Substitutions in a minibinder against a phage terminase small subunit

A tryptophan, side by side with a phenylalanine on one helix, was the most distinctive residue of the site considered here. The target was a P27 family phage terminase small subunit from Turicibacter, and the design was a helical minibinder of 69 residues. Every gain, loss or unchanged result below was estimated by computation, as was every structure, and none was measured.

Target sequence: MEDKLRGRHDKAHHAREELPDEVKNLYEAIAWHLEGAGILSNLDIDLIEMTAYSIYRMRQAREALDKEGLLIKDGEKFVKNPATNIEKDYQKMFWQGCAQLGLSPVSRAKLSK

Starting design: SVAELKAKAQAKADRVLARAVREGLNPSLIEYYEYMFLYVVGQVEDEESLEQAEKDIDVLAASMLGEDQ

Modelled complex:
């Protein structure tokens, strides 16, 4: 009825302290953006964190691809760099987080009158 | 080609991101939306999916800039 129906909002603004600084900055930007949209809830803490962390991991994968290339040498042939798969996996996780938070295009289109 | 179609979608996203920078939005929020656009652009495979991506970019841009009333 009280906090459990909507949930409290006061803890969702602040990223967990153990997270990398880059993840904390992303977390808080997303959280304040959701607050401005009137949909931030303490129930979303893990989801916001997952979404922010997905960006961090995608960035790491993209940096590896920039340094190593899309193809890497395996003996006398070239194979796909595993970082391509890592990036793709985190892109999917990221997008799922955006959709569940109500920030995907489909979610935003449904919110319009 | 698919690469050319993706480039069109990316160019649209880049213009939106540049506007966000000029308007002084939080850099982390801009990065968050940059990754949303990256996903949307990645879905482009033909003219129909390009049209959908352009609509999606418009919806996301309105949300990022607080213009979705």
């Amino acid at each position: 009825m009280e906090d459990k129906l909507r949930g409290r909002h006061d803890k969702a603004h602040h990223a967990r302290e153990e997270l990398p600084d880059e993840v904390k900055n992303l977390y808080e930007a997303i959280a304040w953006h959701l607050e401005g949209a009137g949909i931030l809830s303490n129930l979303d803490i893990d989801l916001i964190e997952m979404t922010a962390y997905s960006i961090y991991r995608m960035r790491q994968a993209r940096e590896a691809l920039d340094k190593e290339g899309l193809l890497i040498k395996d003996g006398e042939k070239f194979v796909k760099n595993p970082a391509t798969n890592i990036e793709k996996d985190y892109q999917k996780m990221f997008w799922q987080g955006c959709a569940q938070l109500g920030l995907s295009p489909v979610s935003r289109a449904k919110l319009s009158k | 080609s698919v690469a050319e179609l993706k480039a069109k979608a990316q160019a649209k996203a880049d213009r939106v991101l540049a506007r966000a920078v000029r308007e002084g939005l939080n850099p982390s929020l801009i990065e968050y939306y940059e990754y949303m656009f990256l996903y949307v652009v990645g879905q482009v495979e033909d003219e129909e999916s390009l049209e959908q991506a352009e609509k999606d970019i418009d919806v996301l841009a309105a949300s990022m800039l607080g213009e979705d009333q």

The binder met the target with its second and third helices. Each trial was made on the baseline, meaning the best design up to that point, and was compared with it.

Trial 1, V59A + S63Q, left predicted affinity about the same. On the binder's third helix, Val59 had rested against target Pro105 and Arg108, whereas the shorter alanine made no steady contact. Ser63 had hydrogen bonded to target Arg108, while glutamine reached target Leu103, packing against it and bonding to its backbone. The new contacts may have offset the lost ones. Neither substitution was kept.

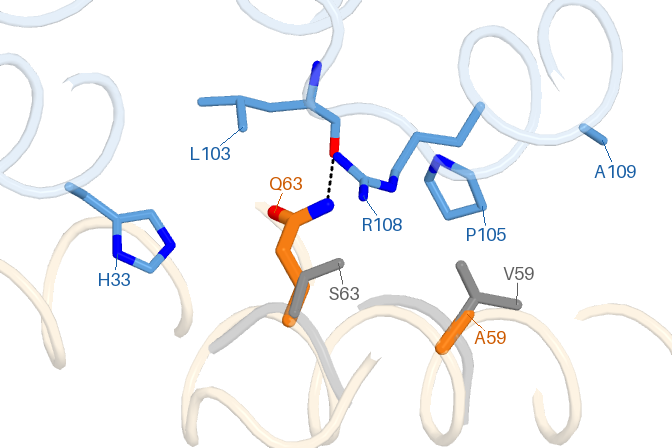
V59A + S63Q near target His33, Leu103, Pro105 and Arg108, with old side chains in gray, new ones in orange and target residues in blue. Throughout, dashed lines are the polar contacts of just the one model drawn; a bond that most other predictions lack is treated as absent in the text.

In trial 2, Y35R + L60V was strongly disfavored by the calculation and was dropped. Tyr35, on the binder's second helix, had lain against target Ile55, Met58 and Phe94, and Leu60, on the third, against target Pro105. The variant could not be placed with confidence, so its contacts were unknown. Arginine plausibly suited that greasy patch poorly, especially with target Arg59 and Arg62 nearby, though the shorter valine may also have contributed.

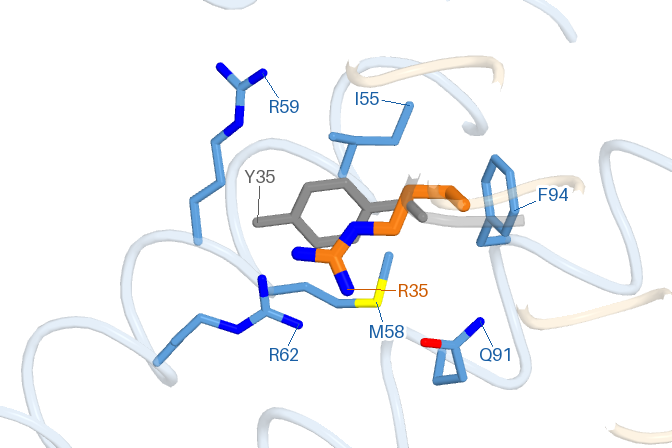
Y35R with target Ile55, Met58, Arg59, Arg62 and Phe94.

Y32N + Y33N, in trial 3, was far inferior by the score, so the starting design stayed. Binder Tyr32 had occupied a hydrophobic pocket formed by target Ile30, Ile55, Phe94, Cys98 and Leu103. Its neighbor on the second helix, Tyr33, had both packed against and hydrogen bonded to target His33. No reliable complex emerged. Two small polar asparagines probably removed much of the packing surface, and asparagine is also a poor helix former.

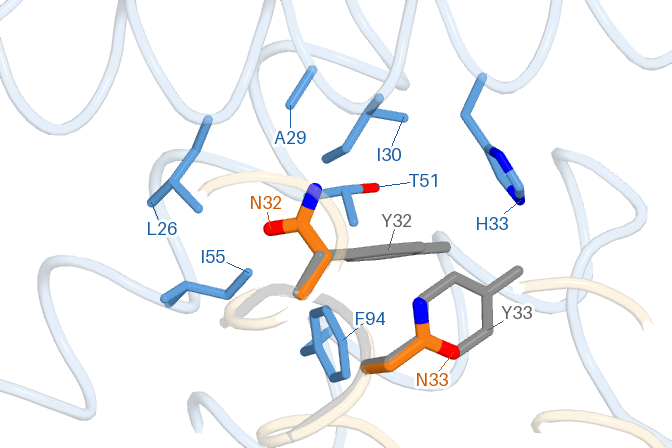
Y32N + Y33N laid onto the earlier design's pose, with target Ile30, His33, Ile55 and Phe94.

Trial 4, Y32K + D56N, was predicted to weaken binding greatly and was discarded. Binder Tyr32 had filled the pocket, and Asp56, on the third helix, had touched target Pro105. The new arrangement was uncertain. Asparagine is close to aspartate in shape, so the cost of burying a charged lysine seemed the likelier cause, although the pair did not separate the two.

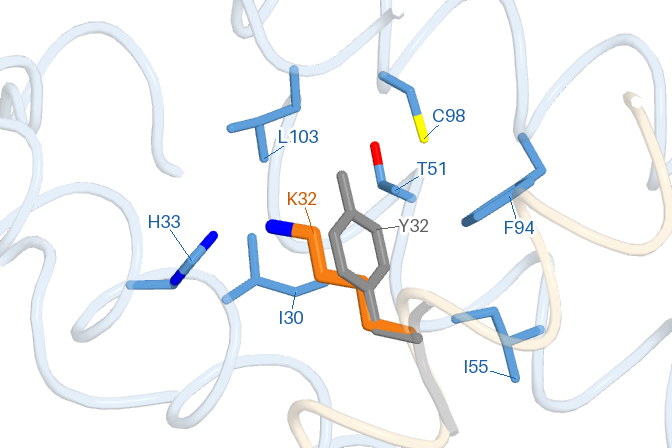
Y32K superimposed on the earlier pose, among target Ile30, Ile55, Phe94, Cys98 and Leu103.

With Y33Q + L60K in trial 5, predicted affinity decreased sharply, and the baseline held. Binder Tyr33 had engaged target His33, and binder Leu60 had leaned on target Pro105. Without a trustworthy model of the variant, the explanation was only inferred: glutamine can hydrogen bond but has no ring to set against histidine, and lysine brings a charge to a nonpolar contact.

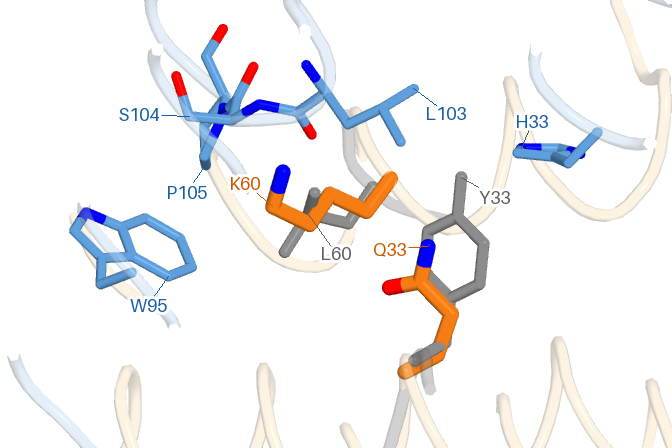
Y33Q + L60K overlaid on the earlier pose, beside target His33, Leu103 and Pro105.

Trial 6, E31Y + Y35V, underperformed in silico and was not retained. Glu31, on the binder's second helix, had formed a salt bridge with target Arg59 while lying against target Leu26 and Ile55. The variant's position was unresolved. Tyrosine could not have supplied that charge pair, and valine at binder position 35 would probably have covered less of target Ile55, Met58 and Phe94 than the ring had.

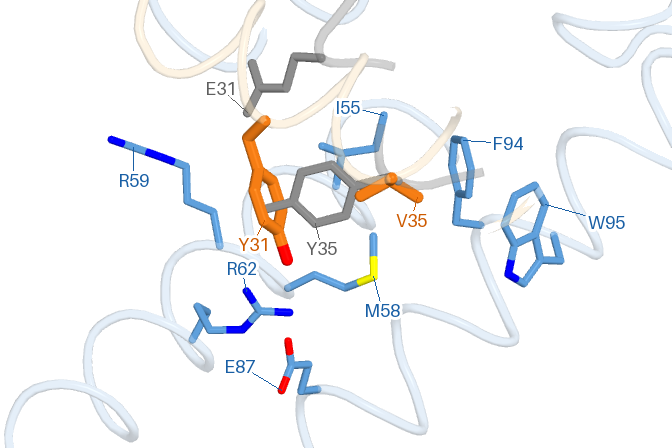
E31Y + Y35V with target Ile55, Met58, Arg59 and Phe94.

Trial 7, Y32L + M64L, was predicted to strengthen binding greatly, and both substitutions entered the baseline. Where binder Tyr32 had touched residues all around the pocket, leucine packed against just target Ile30 and Phe94. A longer contact list was thus no guarantee of a better design. Leucine may have fitted more easily, or avoided burying a hydroxyl group. Position 64, on the binder's third helix, had no steady target contact as either residue, but it could have affected the binder's own fold, so the gain belonged to the pair.

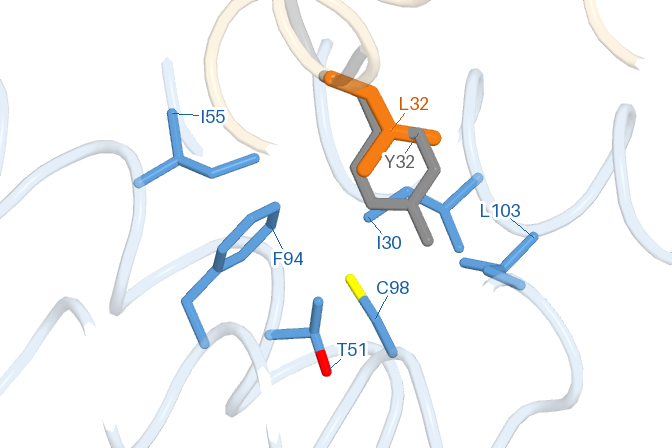
Y32L among target Ile30, Ile55, Phe94, Cys98 and Leu103.

In trial 8, L32S + D56P was far inferior to the new baseline by the score and was set aside. Binder Leu32 had met target Ile30 and Phe94, and binder Asp56 had met target Pro105, but the variant found no dependable placement. Serine would likely have left the pocket underfilled, while proline, lacking a backbone amide hydrogen, could have disrupted the third helix.

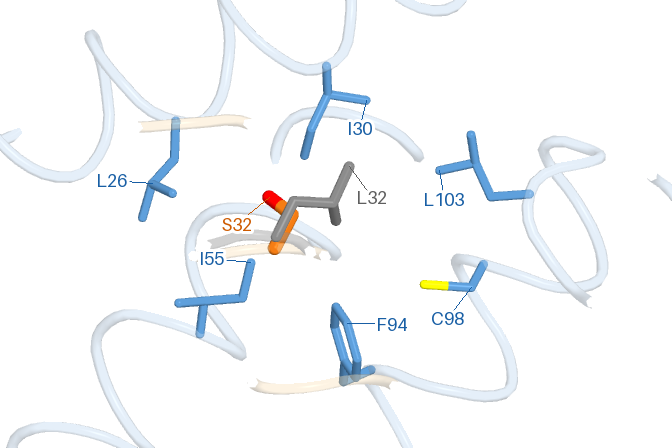
L32S laid onto the earlier pose, with target Ile30, Ile55, Phe94 and Leu103.

L32F + D56S, in trial 9, performed about level with the baseline in silico, so Leu32 and Asp56 stayed. Phenylalanine kept leucine's contacts and also reached target Ile55, Cys98 and Leu103, and serine still touched target Pro105. Elsewhere, binder Glu31 lost its contact with target Ile55, and binder Met36 lost target Leu103, so gains and losses may have balanced. The tolerance for phenylalanine fitted the idea that tyrosine's hydroxyl had been a liability, but it equally fitted a benefit from binder Leu64.

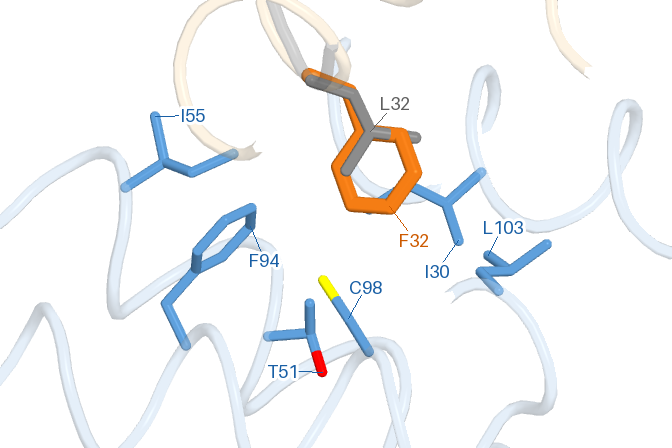
L32F surrounded by target Ile30, Ile55, Phe94, Cys98 and Leu103.

Trial 10, L32K + V59L, brought a large decrease in predicted affinity and was rejected. Binder Leu32 had sat in the pocket and Val59 against target Pro105 and Arg108; the new contacts could not be established. Valine to leucine preserved nonpolar character, so, as in trial 4, a lysine facing the hydrophobic pocket was the main suspect.

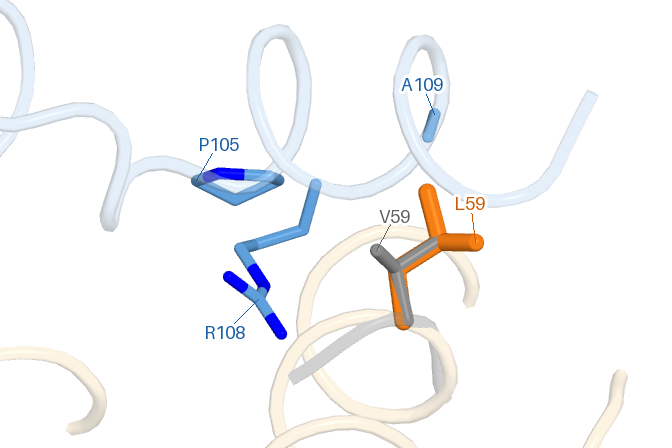
V59L superimposed on the earlier pose, next to target Pro105, Arg108 and Ala109.

In trial 11, Y39M + S63L was heavily disfavored by the calculation, leaving the baseline unchanged. Tyr39, on the binder's second helix, had packed against target Gln91 and Trp95, and methionine kept both while adding target Phe94. Leucine at binder position 63 touched target His33 and Arg108 but gave up serine's hydrogen bond to the latter. Binder Ser28 also lost contact with target Asn25. Since trial 1 had tolerated exchanging that hydrogen bond for another, the cost may have come from having no polar group there at all, or from losing the ring against the tryptophan.

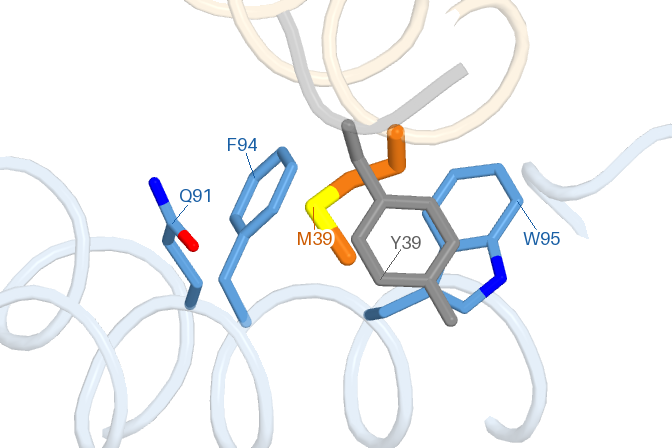
Y39M beside target Gln91, Phe94 and Trp95.

Trial 12, L32W + D56M, underperformed by a wide margin in silico and was not kept. Tryptophan extended leucine's contacts to target His33, Ile55, Cys98 and Leu103, and methionine still met target Pro105. The contacts alone did not explain the loss. The double ring may have been too bulky for a pocket that accepted phenylalanine, or methionine may have suited a position that had held small polar residues poorly.

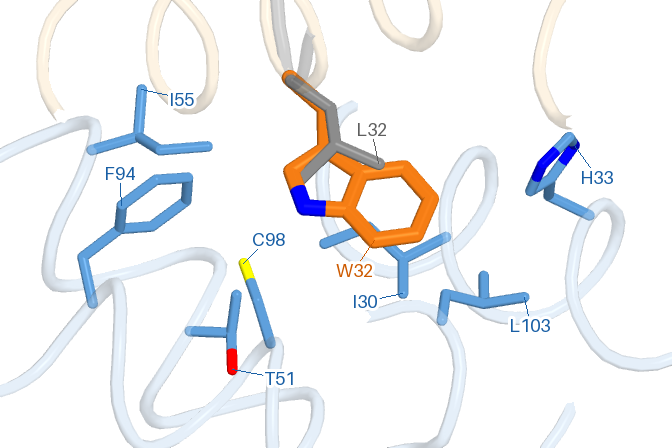
L32W with target Ile30, His33, Ile55, Phe94, Cys98 and Leu103.

Y33L + Y35K, in trial 13, was predicted to weaken binding severely, and both tyrosines were retained. Binder Tyr33 had bonded to target His33, and in this baseline Tyr35 had covered target Ile55, Met58, Arg62 and Phe94. The modelled complex was unreliable. Leucine's side chain could not have made the hydrogen bond, and lysine, like arginine in trial 2, presumably disagreed with a nonpolar patch edged by positive charges.

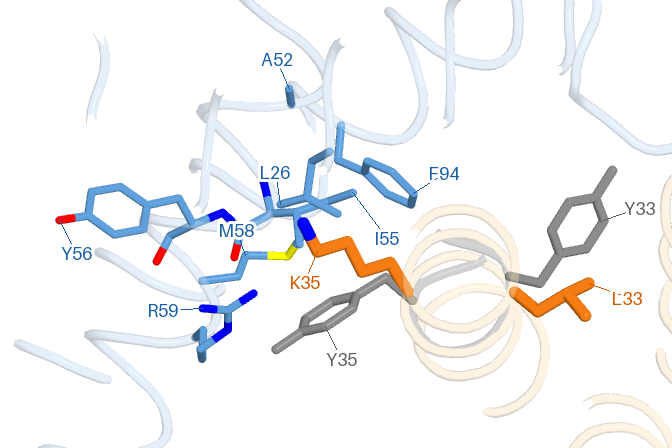
Y33L + Y35K overlaid on the earlier pose, near target Ile55, Met58, Arg59 and Phe94.

Trial 14, M36Y + L38F, was much inferior by the score and went no further. On the binder's second helix, Met36 had nestled among target Phe94, Trp95, Cys98 and Leu103, whereas Leu38 had only grazed target Arg62 and Gln91. No clear binding mode was obtained. Given methionine's more central place, a rigid tyrosine failing to fit where a flexible chain had lain was a reasonable guess.

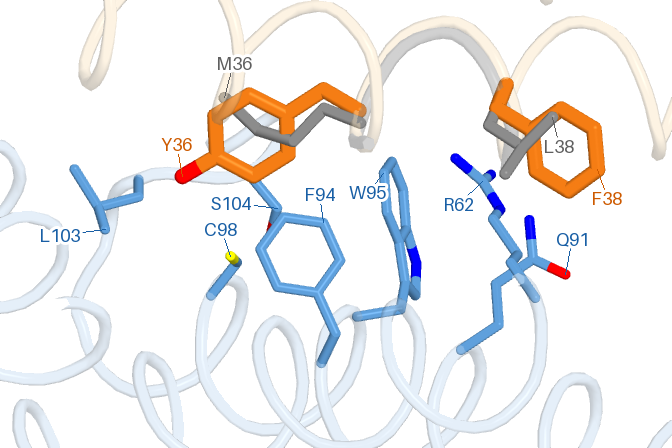
M36Y + L38F with target Arg62, Gln91, Phe94, Trp95 and Cys98.

With M36Y + Y39H in trial 15, predicted affinity decreased steeply, and the baseline stood. Both original binder residues had touched target Trp95, and the variant could not be positioned reliably. The recurrence of M36Y added to the suspicion against it, but the smaller, more polar histidine may also have covered the tryptophan less well.

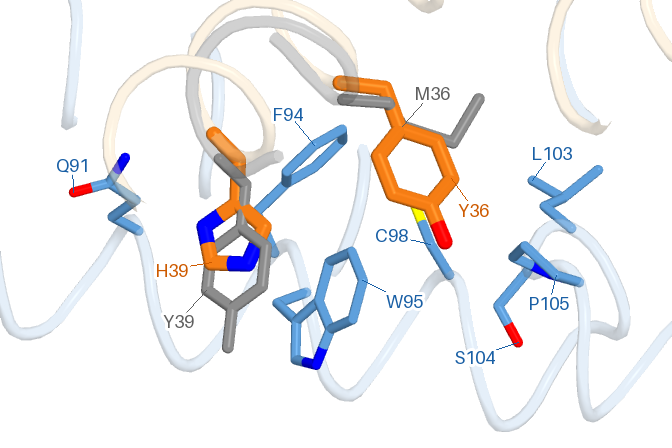
M36Y + Y39H around target Gln91, Phe94, Trp95 and Leu103.

In trial 16, L29M + Y39N was strongly disfavored by the calculation and was dropped. Leu29, on the binder's second helix, had rested on target His33, and binder Tyr39 on target Gln91 and Trp95. The resulting geometry was too uncertain to read. Methionine was the more conservative change, so exchanging a broad ring for a short amide seemed more likely to be responsible.

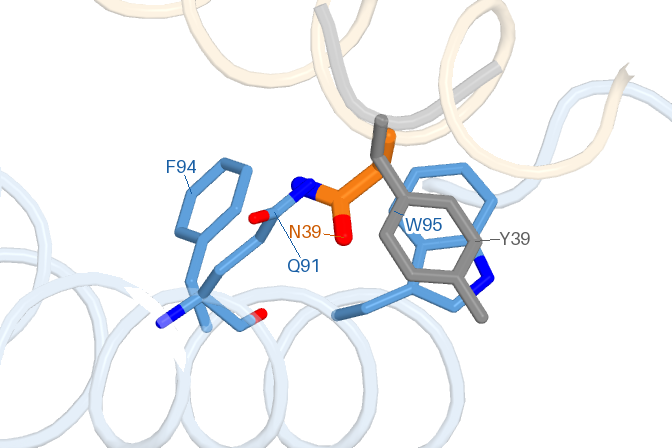
Y39N next to target Gln91, Phe94 and Trp95.

Trial 17, M36P + Y39V, greatly underperformed the baseline in silico and was discarded. Binder Met36 and Tyr39 had together packed around target Trp95, and their replacements gave no convincing complex. Proline may have bent the second helix in the middle of its binding face, and valine offered less reach than tyrosine.

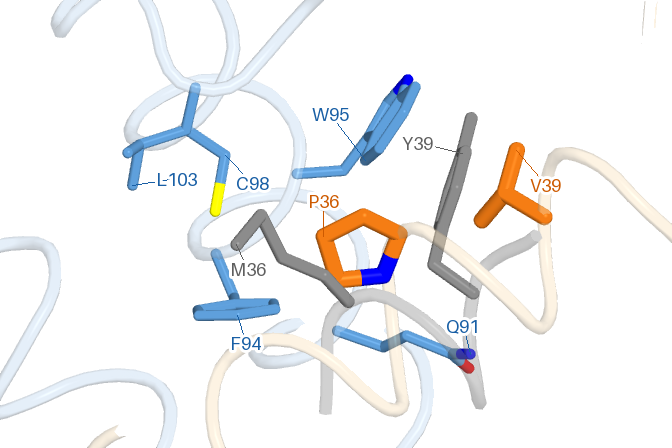
M36P + Y39V with target Gln91, Phe94, Trp95, Cys98 and Leu103.

With S28Y + L65F in trial 18, predicted affinity increased, and both substitutions were carried forward. Ser28, near the start of the binder's second helix, had touched target Asn25 and Leu26. Tyrosine kept both contacts and added a hydrogen bond to that asparagine, plausibly because its ring could pack while its hydroxyl remained available to a polar partner. Binder position 65, on the third helix, had no steady target contact before or after. Tyrosine offered the more visible explanation, but it was not tested alone.

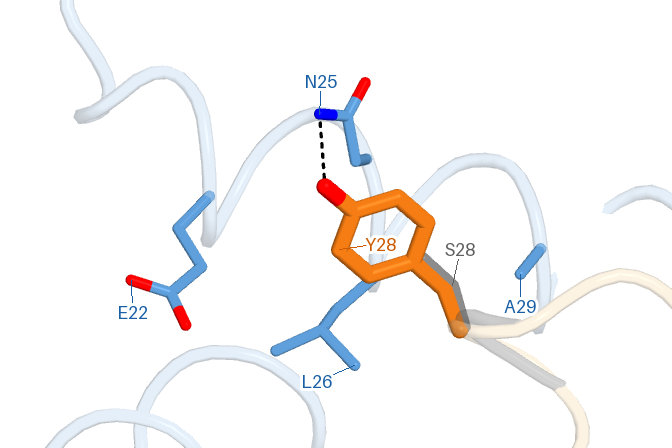
S28Y near target Glu22, Asn25, Leu26 and Ala29.

The best design overall carried S28Y + Y32L + M64L + L65F. It was far superior to the starting design by the score, and its interface was predicted with confidence.

Final design: SVAELKAKAQAKADRVLARAVREGLNPYLIELYEYMFLYVVGQVEDEESLEQAEKDIDVLAASLFGEDQ

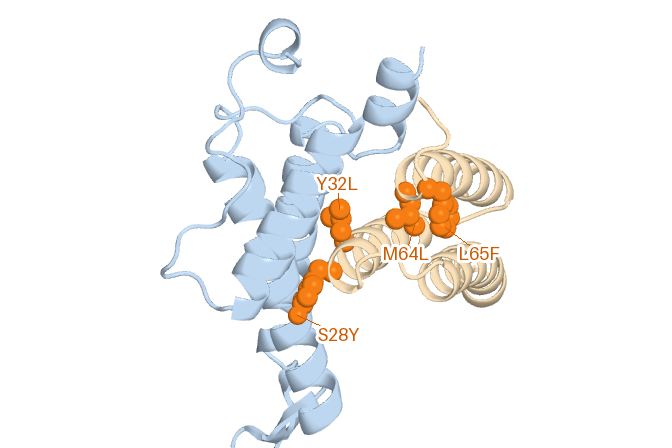
The whole final complex, with the target in pale blue, the binder in pale orange and the side chains that differ from the start as orange spheres.

Because all substitutions came in pairs, preferences at single positions remained inferences. The predictions favored a second helix with a hydrophobic center: leucine or phenylalanine at binder position 32 for the pocket around target Ile30 and Phe94, flexible methionine at 36, and tyrosines at 35 and 39 against target Phe94 and Trp95 respectively. Around that center, the favored design combined packing with polar pairing, through binder Tyr28 to target Asn25, binder Glu31 to target Arg59 (despite the like charge of target Glu22 nearby), and binder Tyr33 to target His33, which binder Leu29 also touched.

The binder's third helix covered target Pro105 and Arg108 with Asp56, Val59, Leu60 and Ser63, and binder Asp68 added a salt bridge to that arginine. This side tolerated serine at 56, and alanine at 59 together with glutamine at 63. The predictions disfavored designs with charged, small polar or very bulky residues at binder position 32, positive charge at 35, tyrosine at 36, proline in either contacting helix, or the loss of tyrosine at 33, 35 or 39.